Minibinder variants against a DUF1048 domain-containing protein

The surface covered by the binder was mostly helical: a lysine-rich N-terminal stretch with exposed hydrophobic side chains, and a neighbouring patch of aromatic rings. It belonged to a DUF1048 domain-containing protein from Lactobacillales, and the binder was an 87-residue design with four helices. All structures and binding changes here were computed by a model judging predicted interfaces, and none was measured.

Target sequence: MSNFKALIKKVVGDKKEYKEYKRRIAALPVEYRQVFQEIEKYAWHFSDHSGANMFNALTDLLDLFEEGAANGTPIKNITGEKVGDFAETIVNEVAGKWTDKQKEKLNHQFSKQ

Starting binder sequence: SEGLTPEERELRRQTLLFAMSSPAARGLVQAYIDEYGFTGKKAKRAKRLQEQAIVLLILLEDDDASDAENERILTRLFLAAIAEVLQ

A model of the two together, with the target as the first chain:
């Protein structure tokens, strides 16, 4: 009848994914971790209905920070000189993806094709 | 609420946003509401309590717990939320 068991398993999987993400942040060298955490804080502060897209964007950024730390890439070469402007681009990209989805849903709702 | 640092409150807020972005989490919440026939105020209360249950599960300091243990914990928390609404 219900898919409770399957849904419960997926939510447990989501927990594991989130915990691993937090562990990866904590494992960054301190200067990379501090900048990433401020970007993360900014991004979540301005996100209220695009959480999956935001998590994906932050996970992609985490990949870049890990690669940068491993290769000795200066943080400014990852984010540019103005970290706040960089964080805003992340927020805007995530918001645009959500808006595009809503636009496609509206177009589909009234499509006769 | 009482005794939470600003950092703890922010962590809970971020965790809720993450959790409820998941179709599985939203589906699970709705499946329990539908199963028990909750509507109106009861449905809203059940939703809030179940959301809090998922946040609590994610934040538990039990990283060594098996998947089966986490599944049992989540189920118990959801049933407790439902029982609270039924009272």
């Amino acid at each position: 009848m219900s898919n409770f068991k399957a849904l419960i398993k997926k939510v447990v999987g989501d927990k594991k994914e989130y915990k691993e993400y937090k562990r990866r942040i904590a494992a960054l060298p301190v200067e990379y971790r501090q900048v990433f955490q401020e970007i993360e804080k900014y991004a979540w502060h301005f996100s209220d209905h695009s959480g999956a897209n935001m998590f994906n964007a932050l996970t992609d950024l985490l990949d870049l920070f890990e690669e940068g730390a491993a290769n000795g890439t200066p943080i400014k070469n990852i984010t540019g000189e103005k970290v706040g402007d960089f964080a805003e681009t992340i927020v805007n990209e995530v918001a645009g993806k959500w808006t595009d989805k809503q636009k496609e849903k509206l177009n589909h709702q009234f499509s006769k094709q | 609420s009482e005794g939470l640092t600003p950092e703890e409150r922010e962590l809970r807020r971020q965790t809720l946003l993450f959790a409820m972005s998941s179709p599985a989490a939203r589906g699970l919440v709705q499946a329990y509401i539908d199963e028990y026939g909750f509507t109106g105020k009861k449905a809203k209360r059940a939703k809030r309590l179940q959301e809090q249950a998922i946040v609590l599960l994610i934040l538990l300091e039990d990283d060594d717990a098996s998947d089966a243990e986490n599944e049992r914990i989540l189920t118990r928390l959801f049933l407790a939320a439902i029982a609270e609404v039924l009272q």

Each trial placed one or more replacements in the incumbent, the best binder up to that point, and was compared with it.

Trial 1 was L17Y+I58Q+E71Q. Binder Leu17 had rested on target Trp44, Ile58 on target Lys15 and Tyr18, and Glu71 on target Ile8 and Lys9, with a salt bridge to the latter. With these replacements, the complex was predicted to be far less stable. The model could not place the variant reliably, so the damage could not be assigned to any one position.

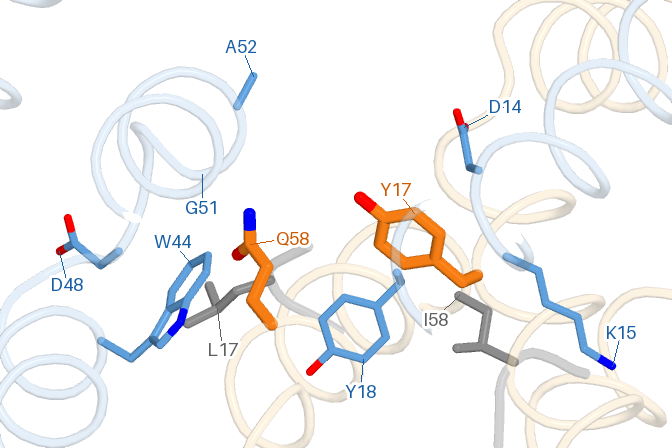
L17Y and I58Q overlaid on the incumbent's pose near target Lys15, Tyr18 and Trp44, with old side chains gray, new ones orange and target residues blue. Here and below, any dashes link polar atoms that lie close in one sampled model; the text goes by what most predictions agree on, which may be fewer bonds.

Trial 2 was S21Q+I58L+N70Q. Binder Ser21 had touched target Gly51 and Ala52, Ile58 had met target Lys15, Tyr18 and Lys19, and Asn70 had lain against target Val12 while hydrogen bonding to Lys15. As modelled, the set appeared to leave binding about the same. Gln21 traded target Ala52 for Trp44 and bonded to the Gly51 backbone, Leu58 lost a backbone hydrogen bond to target Lys19, and Gln70 kept the asparagine's contacts. Small gains and losses may have cancelled, and the incumbent stayed.

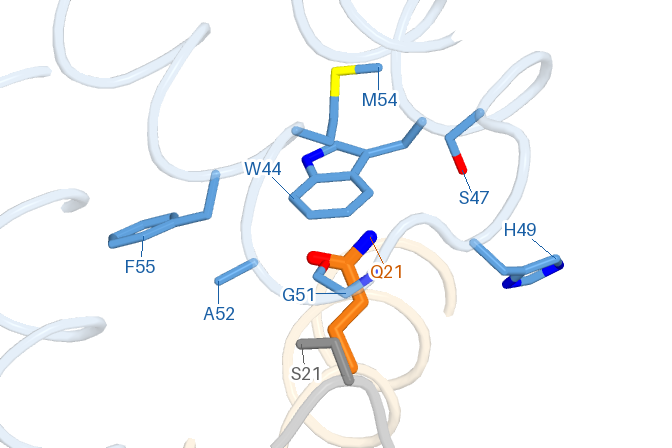
S21Q beside target Trp44, Gly51 and Ala52.

Trial 3 was L17I+F18H+L74Y. Binder Leu17 had contacted target Trp44, Phe18 had sat among target Asp14, Tyr18 and Phe55, and Leu74 had covered target Ile8 and Val11. The predicted effect was much weaker binding. No dependable arrangement of the complex emerged. A more polar ring at 18 or a bulkier one at 74 could have disturbed hydrophobic packing, but neither was tested alone.

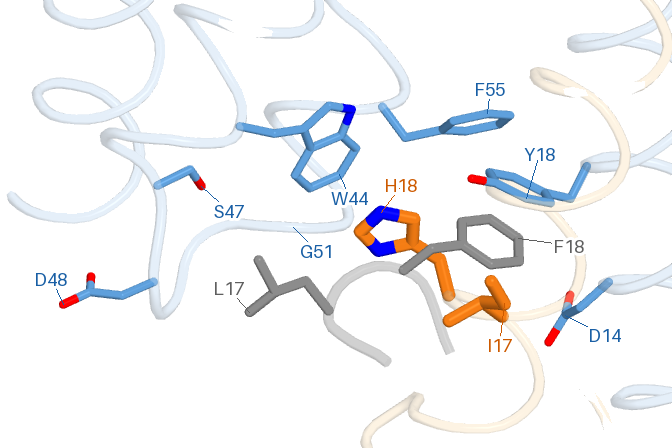
F18H and L17I overlaid on the incumbent's pose, with target Tyr18, Trp44 and Phe55.

Trial 4 was F18I+S22D+D67E. Besides the aromatic contacts of binder Phe18, it involved the Ser22 hydrogen bond to target Asp14 and the Asp67 salt bridge to target Lys16. Given these replacements, the model expected greatly diminished binding. It left the binder's position unresolved. Plausibly Asp22 set one carboxylate against another, and isoleucine could not fill the space of a flat ring.

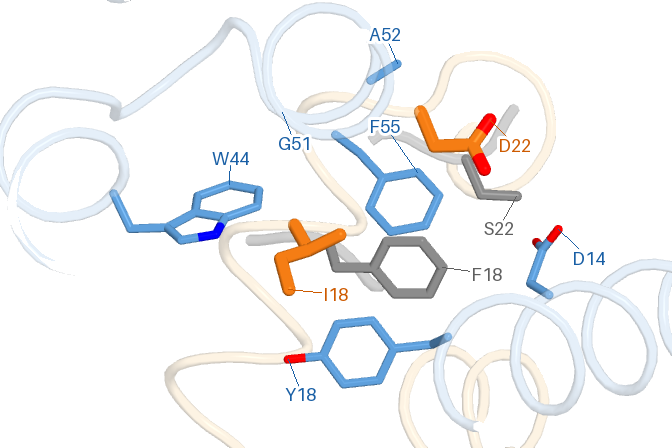
F18I and S22D superposed on the incumbent, near target Asp14, Tyr18 and Phe55.

Trial 5 was F18N+L28G+E71A. Binder Phe18 had faced the aromatic patch, Leu28 had lain against target Leu7 and Ile8, and Glu71 had paired with target Lys9. Once the binder carried all three, the computed complex was far less stable. There was no trustworthy structure to inspect, but every new side chain was smaller, so lost packing was a reasonable explanation.

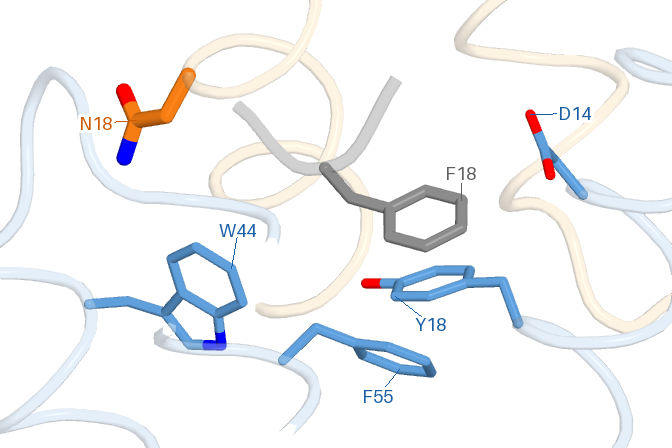
F18N in the incumbent's pose, among target Asp14, Tyr18, Trp44 and Phe55.

Trial 6 was D63Y, in a binder loop where Asp63 had only grazed target Lys19. When modelled, it appeared to impair binding severely. The variant could not be positioned with confidence, and so slight an original contact did not explain the result. The aspartate may have helped shape the loop or suited the nearby positive charge.

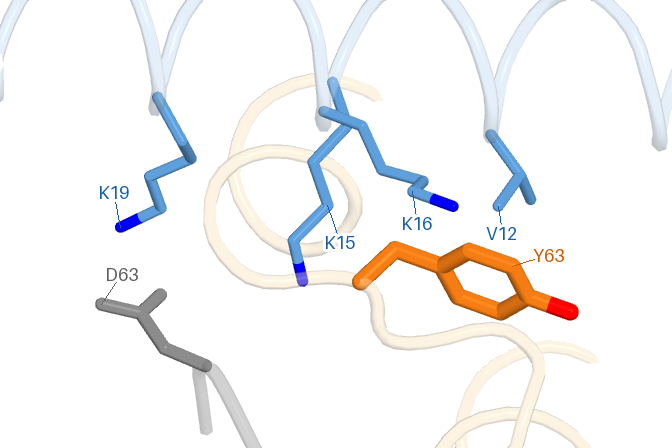
D63Y overlaid on the incumbent's pose, near target Lys15, Lys16 and Lys19.

Trial 7 was L17Q+E35W+E71Y. Binder Leu17 had touched target Trp44, Glu35 target Phe4, and Glu71 target Ile8 and Lys9. The likely effect, by computation, was much weaker binding. The model found no convincing fit. Tyrosine could not have kept the salt bridge to target Lys9, though its share of the loss was unknown.

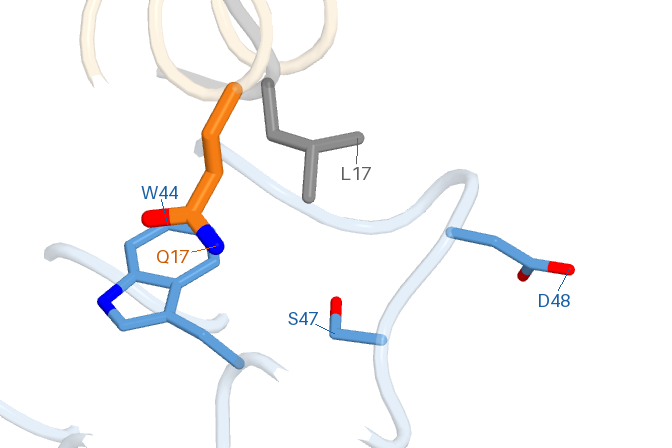
L17Q superposed on the incumbent, beside target Trp44, Ser47 and Asp48.

Trial 8 was N70E. Binder Asn70 had contacted target Val12 and Lys15, hydrogen bonding to the lysine. The model expected essentially unaltered binding. Glu70 formed a salt bridge with target Lys15 and binder Glu71 reached target Val12, but binder Asp62 lost its own bridge to that lysine. One charge pair had apparently displaced another, and the replacement was not kept.

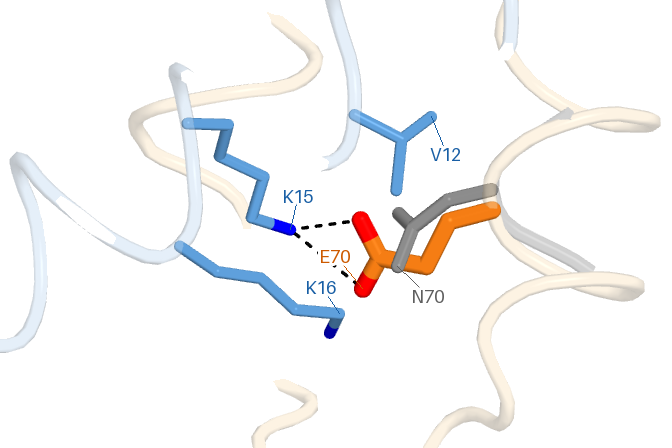
N70E with target Val12, Lys15 and Lys16.

Trial 9 was R13F+E35W+E61D. Binder Arg13 had leaned on target His45 and hydrogen bonded to the Trp44 backbone, Glu35 had touched target Phe4, and Glu61 had no steady partner. With these replacements, the complex was predicted to be more stable, and the variant became the incumbent. Phe13 kept the His45 contact without the backbone bond, Trp35 covered target Met1 as well as Phe4, and Asp61 remained unengaged. Binder Glu10 also gained a hydrogen bond to target His45. Aromatic packing may have helped, but no single replacement could be credited.

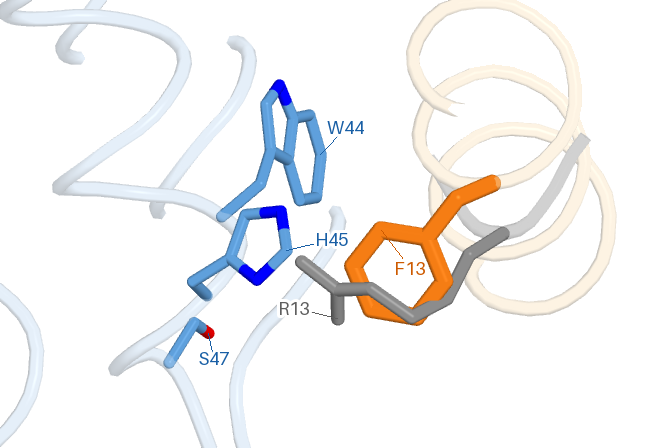
R13F beside target Trp44, His45 and Ser47.

Trial 10 was Y32F, in the second helix, where binder Tyr32 had rested against target Phe4. In the model it appeared to leave binding largely unaffected. Phe32 made the same contact, suggesting that the hydroxyl contributed little. The incumbent kept its tyrosine.

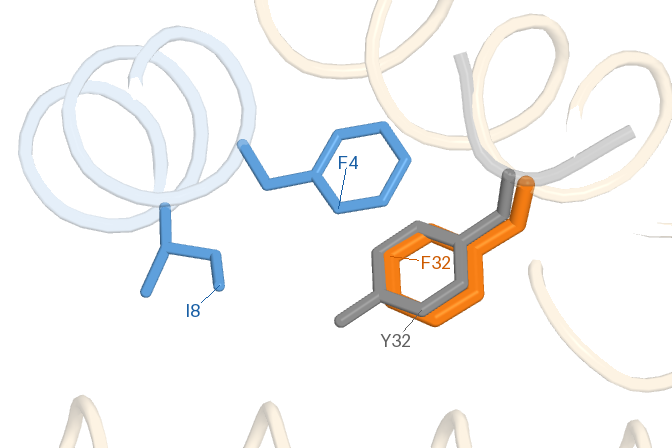
Y32F next to target Phe4 and Ile8.

Trial 11 was E10W. Binder Glu10, in the first helix, had lain along target Lys41 and hydrogen bonded to His45. The predicted effect was far weaker binding. Trp10 touched target Lys41 and Trp44, and binder Gln14 gained a hydrogen bond to target Glu40. However, target His45 lost both its hydrogen bond and its contact with binder Phe13, and binder Thr15 came away from target Tyr18. The large ring seemed to have shifted the helix off its other partners.

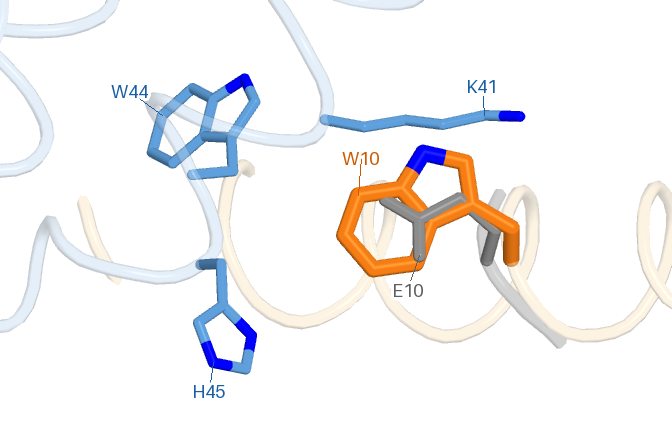
E10W with target Lys41, Trp44 and His45.

Trial 12 was T15V. Binder Thr15 had both touched target Tyr18 and hydrogen bonded to it. Given valine, the model expected diminished binding. Val15, similar in shape but lacking a hydroxyl, kept only the packing. Binder Gln14 bonded to target Tyr18 instead, leaving target Lys22 and Glu40, and binder Phe13 lost target His45. The threonine's hydrogen bond had probably helped keep these neighbours in place.

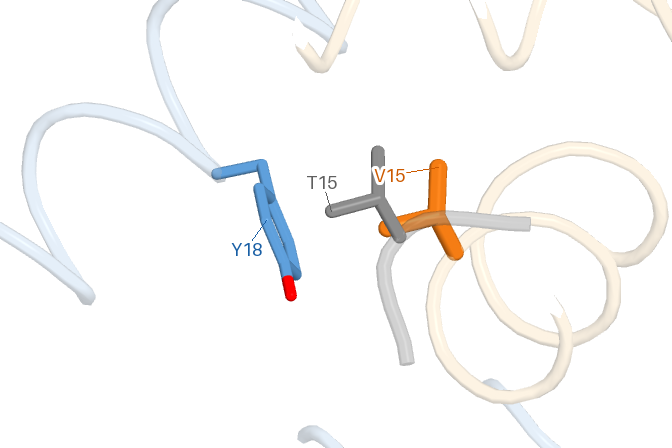
T15V beside target Tyr18.

Trial 13 was L17K, at the first-helix leucine that had rested on target Trp44. With lysine there, the complex was predicted to be more stable, and this variant became the incumbent. Lys17 still lay against Trp44 and added a hydrogen bond to the backbone of target Ser47. Its methylene chain apparently did the leucine's job while its amine reached a polar partner. Tyrosine, isoleucine and glutamine had been tried here only in combinations, so those losses had not shown that leucine was required.

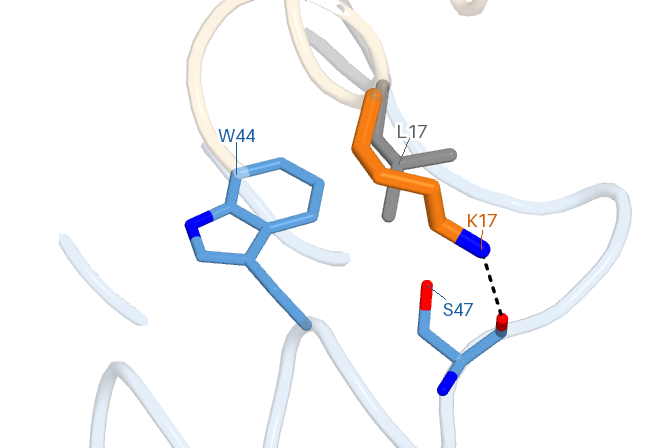
L17K with target Trp44 and Ser47.

Trial 14 was W35E+L56D+D62N. Binder Trp35 had covered target Met1 and Phe4, Leu56 had made no lasting target contact, and Asp62 had formed a salt bridge with target Lys15. Modelled together, they appeared to enhance binding, and all three were carried forward. The restored Glu35 touched only Phe4, Asp56 stayed off the interface, and Asn62 held Lys15 by a hydrogen bond. The backbone of binder Leu60 switched from target Lys19 to Lys15, and binder Asp67 gained target Val12, while binder Gln14 and Asn70 each gave up some contact. The loop may have settled more favorably, but these mixed changes did not clearly explain the gain.

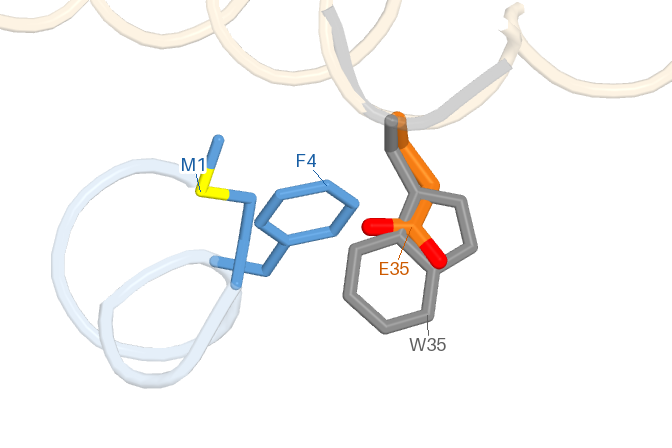
W35E near target Met1 and Phe4.

Trial 15 was F18Y+L28D+E71W. Binder Phe18 had nestled among target Asp14, Tyr18, Trp44 and Phe55, Leu28 had covered target Leu7 and Ile8, and Glu71 had touched target Ile8 and Val12 while pairing with Lys9. The expected effect was much weaker binding. No reliable complex was obtained. A charge against hydrophobic side chains, a crowded hydroxyl and a lost salt bridge were all possible causes.

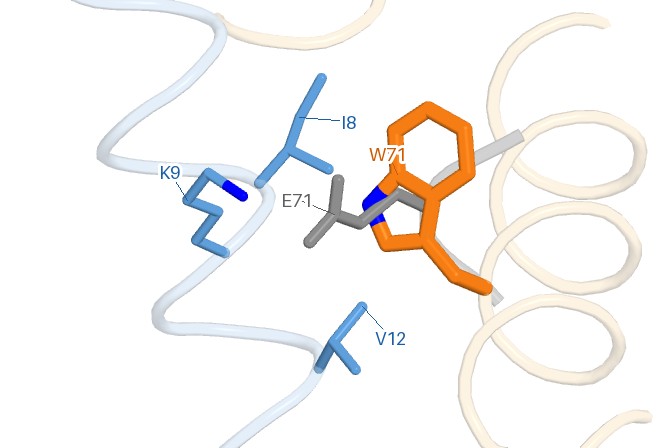
E71W overlaid on the incumbent's pose, with target Ile8, Lys9 and Val12.

Trial 16 was E10S+K17H+L59A. Binder Glu10 had engaged target Lys41 and His45, Lys17 target Trp44 and Ser47, and Leu59 had just brushed target Lys19. Given this set, the model expected sharply diminished binding. Ser10 scarcely reached Lys41 and lost His45, His17 kept Trp44 but not Ser47, and Ala59 remained marginal. Binder Thr15 also lost its hydrogen bond to target Tyr18. The shorter side chains probably could not sustain the first helix's polar contacts.

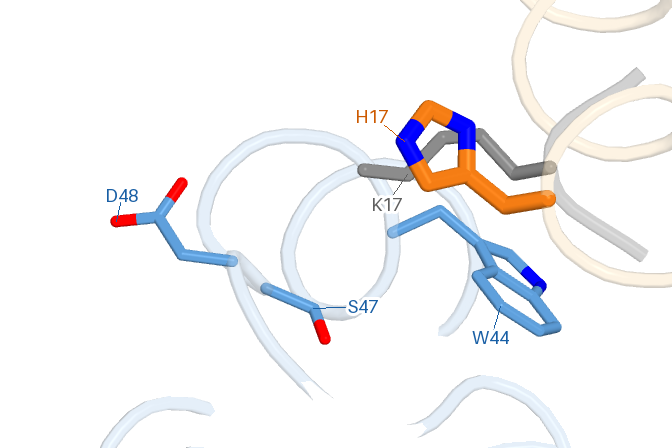
K17H beside target Trp44, Ser47 and Asp48.

The best design overall came from trial 14 and was predicted to bind far better than the start. It carried R13F+L17K+L56D+E61D+D62N, with position 35 back at glutamate.

Final binder sequence: SEGLTPEERELRFQTLKFAMSSPAARGLVQAYIDEYGFTGKKAKRAKRLQEQAIVDLILLDNDDASDAENERILTRLFLAAIAEVLQ

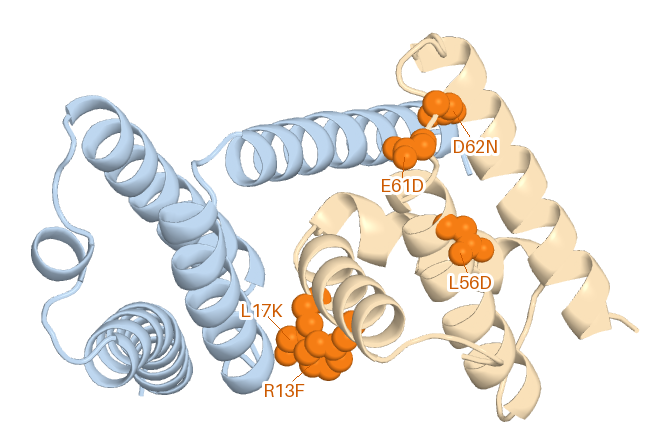
The whole final complex, with the target pale blue, the binder pale orange and side chains that differ from the start as orange spheres.

The predictions favored a first helix that met the target's aromatic patch with both packing and hydrogen bonds. Single replacements supported glutamate over tryptophan at binder position 10, a hydroxyl at 15 for target Tyr18, and lysine at 17 to span target Trp44 and Ser47. Binder Phe13 and Phe18 supplied rings, while Leu28 and Leu74 covered target Leu7, Ile8 and Val11. Every set that altered binder Phe18, Leu28, Glu71 or Leu74 was predicted to bind far worse, although none of these was changed alone.

Along the target's lysines, the predictions favored acidic or amide partners: in the final model, binder Glu71 paired with target Lys9, Asp67 with Lys16 and Asp61 with Lys19, while binder Asn62 and Asn70 shared target Lys15. Position 70 accepted either kind, and position 32 either tyrosine or phenylalanine. The model disfavored tyrosine in place of binder Asp63 and, more generally, replacements that cost the first helix its hydrogen bonds from Glu10 and Thr15.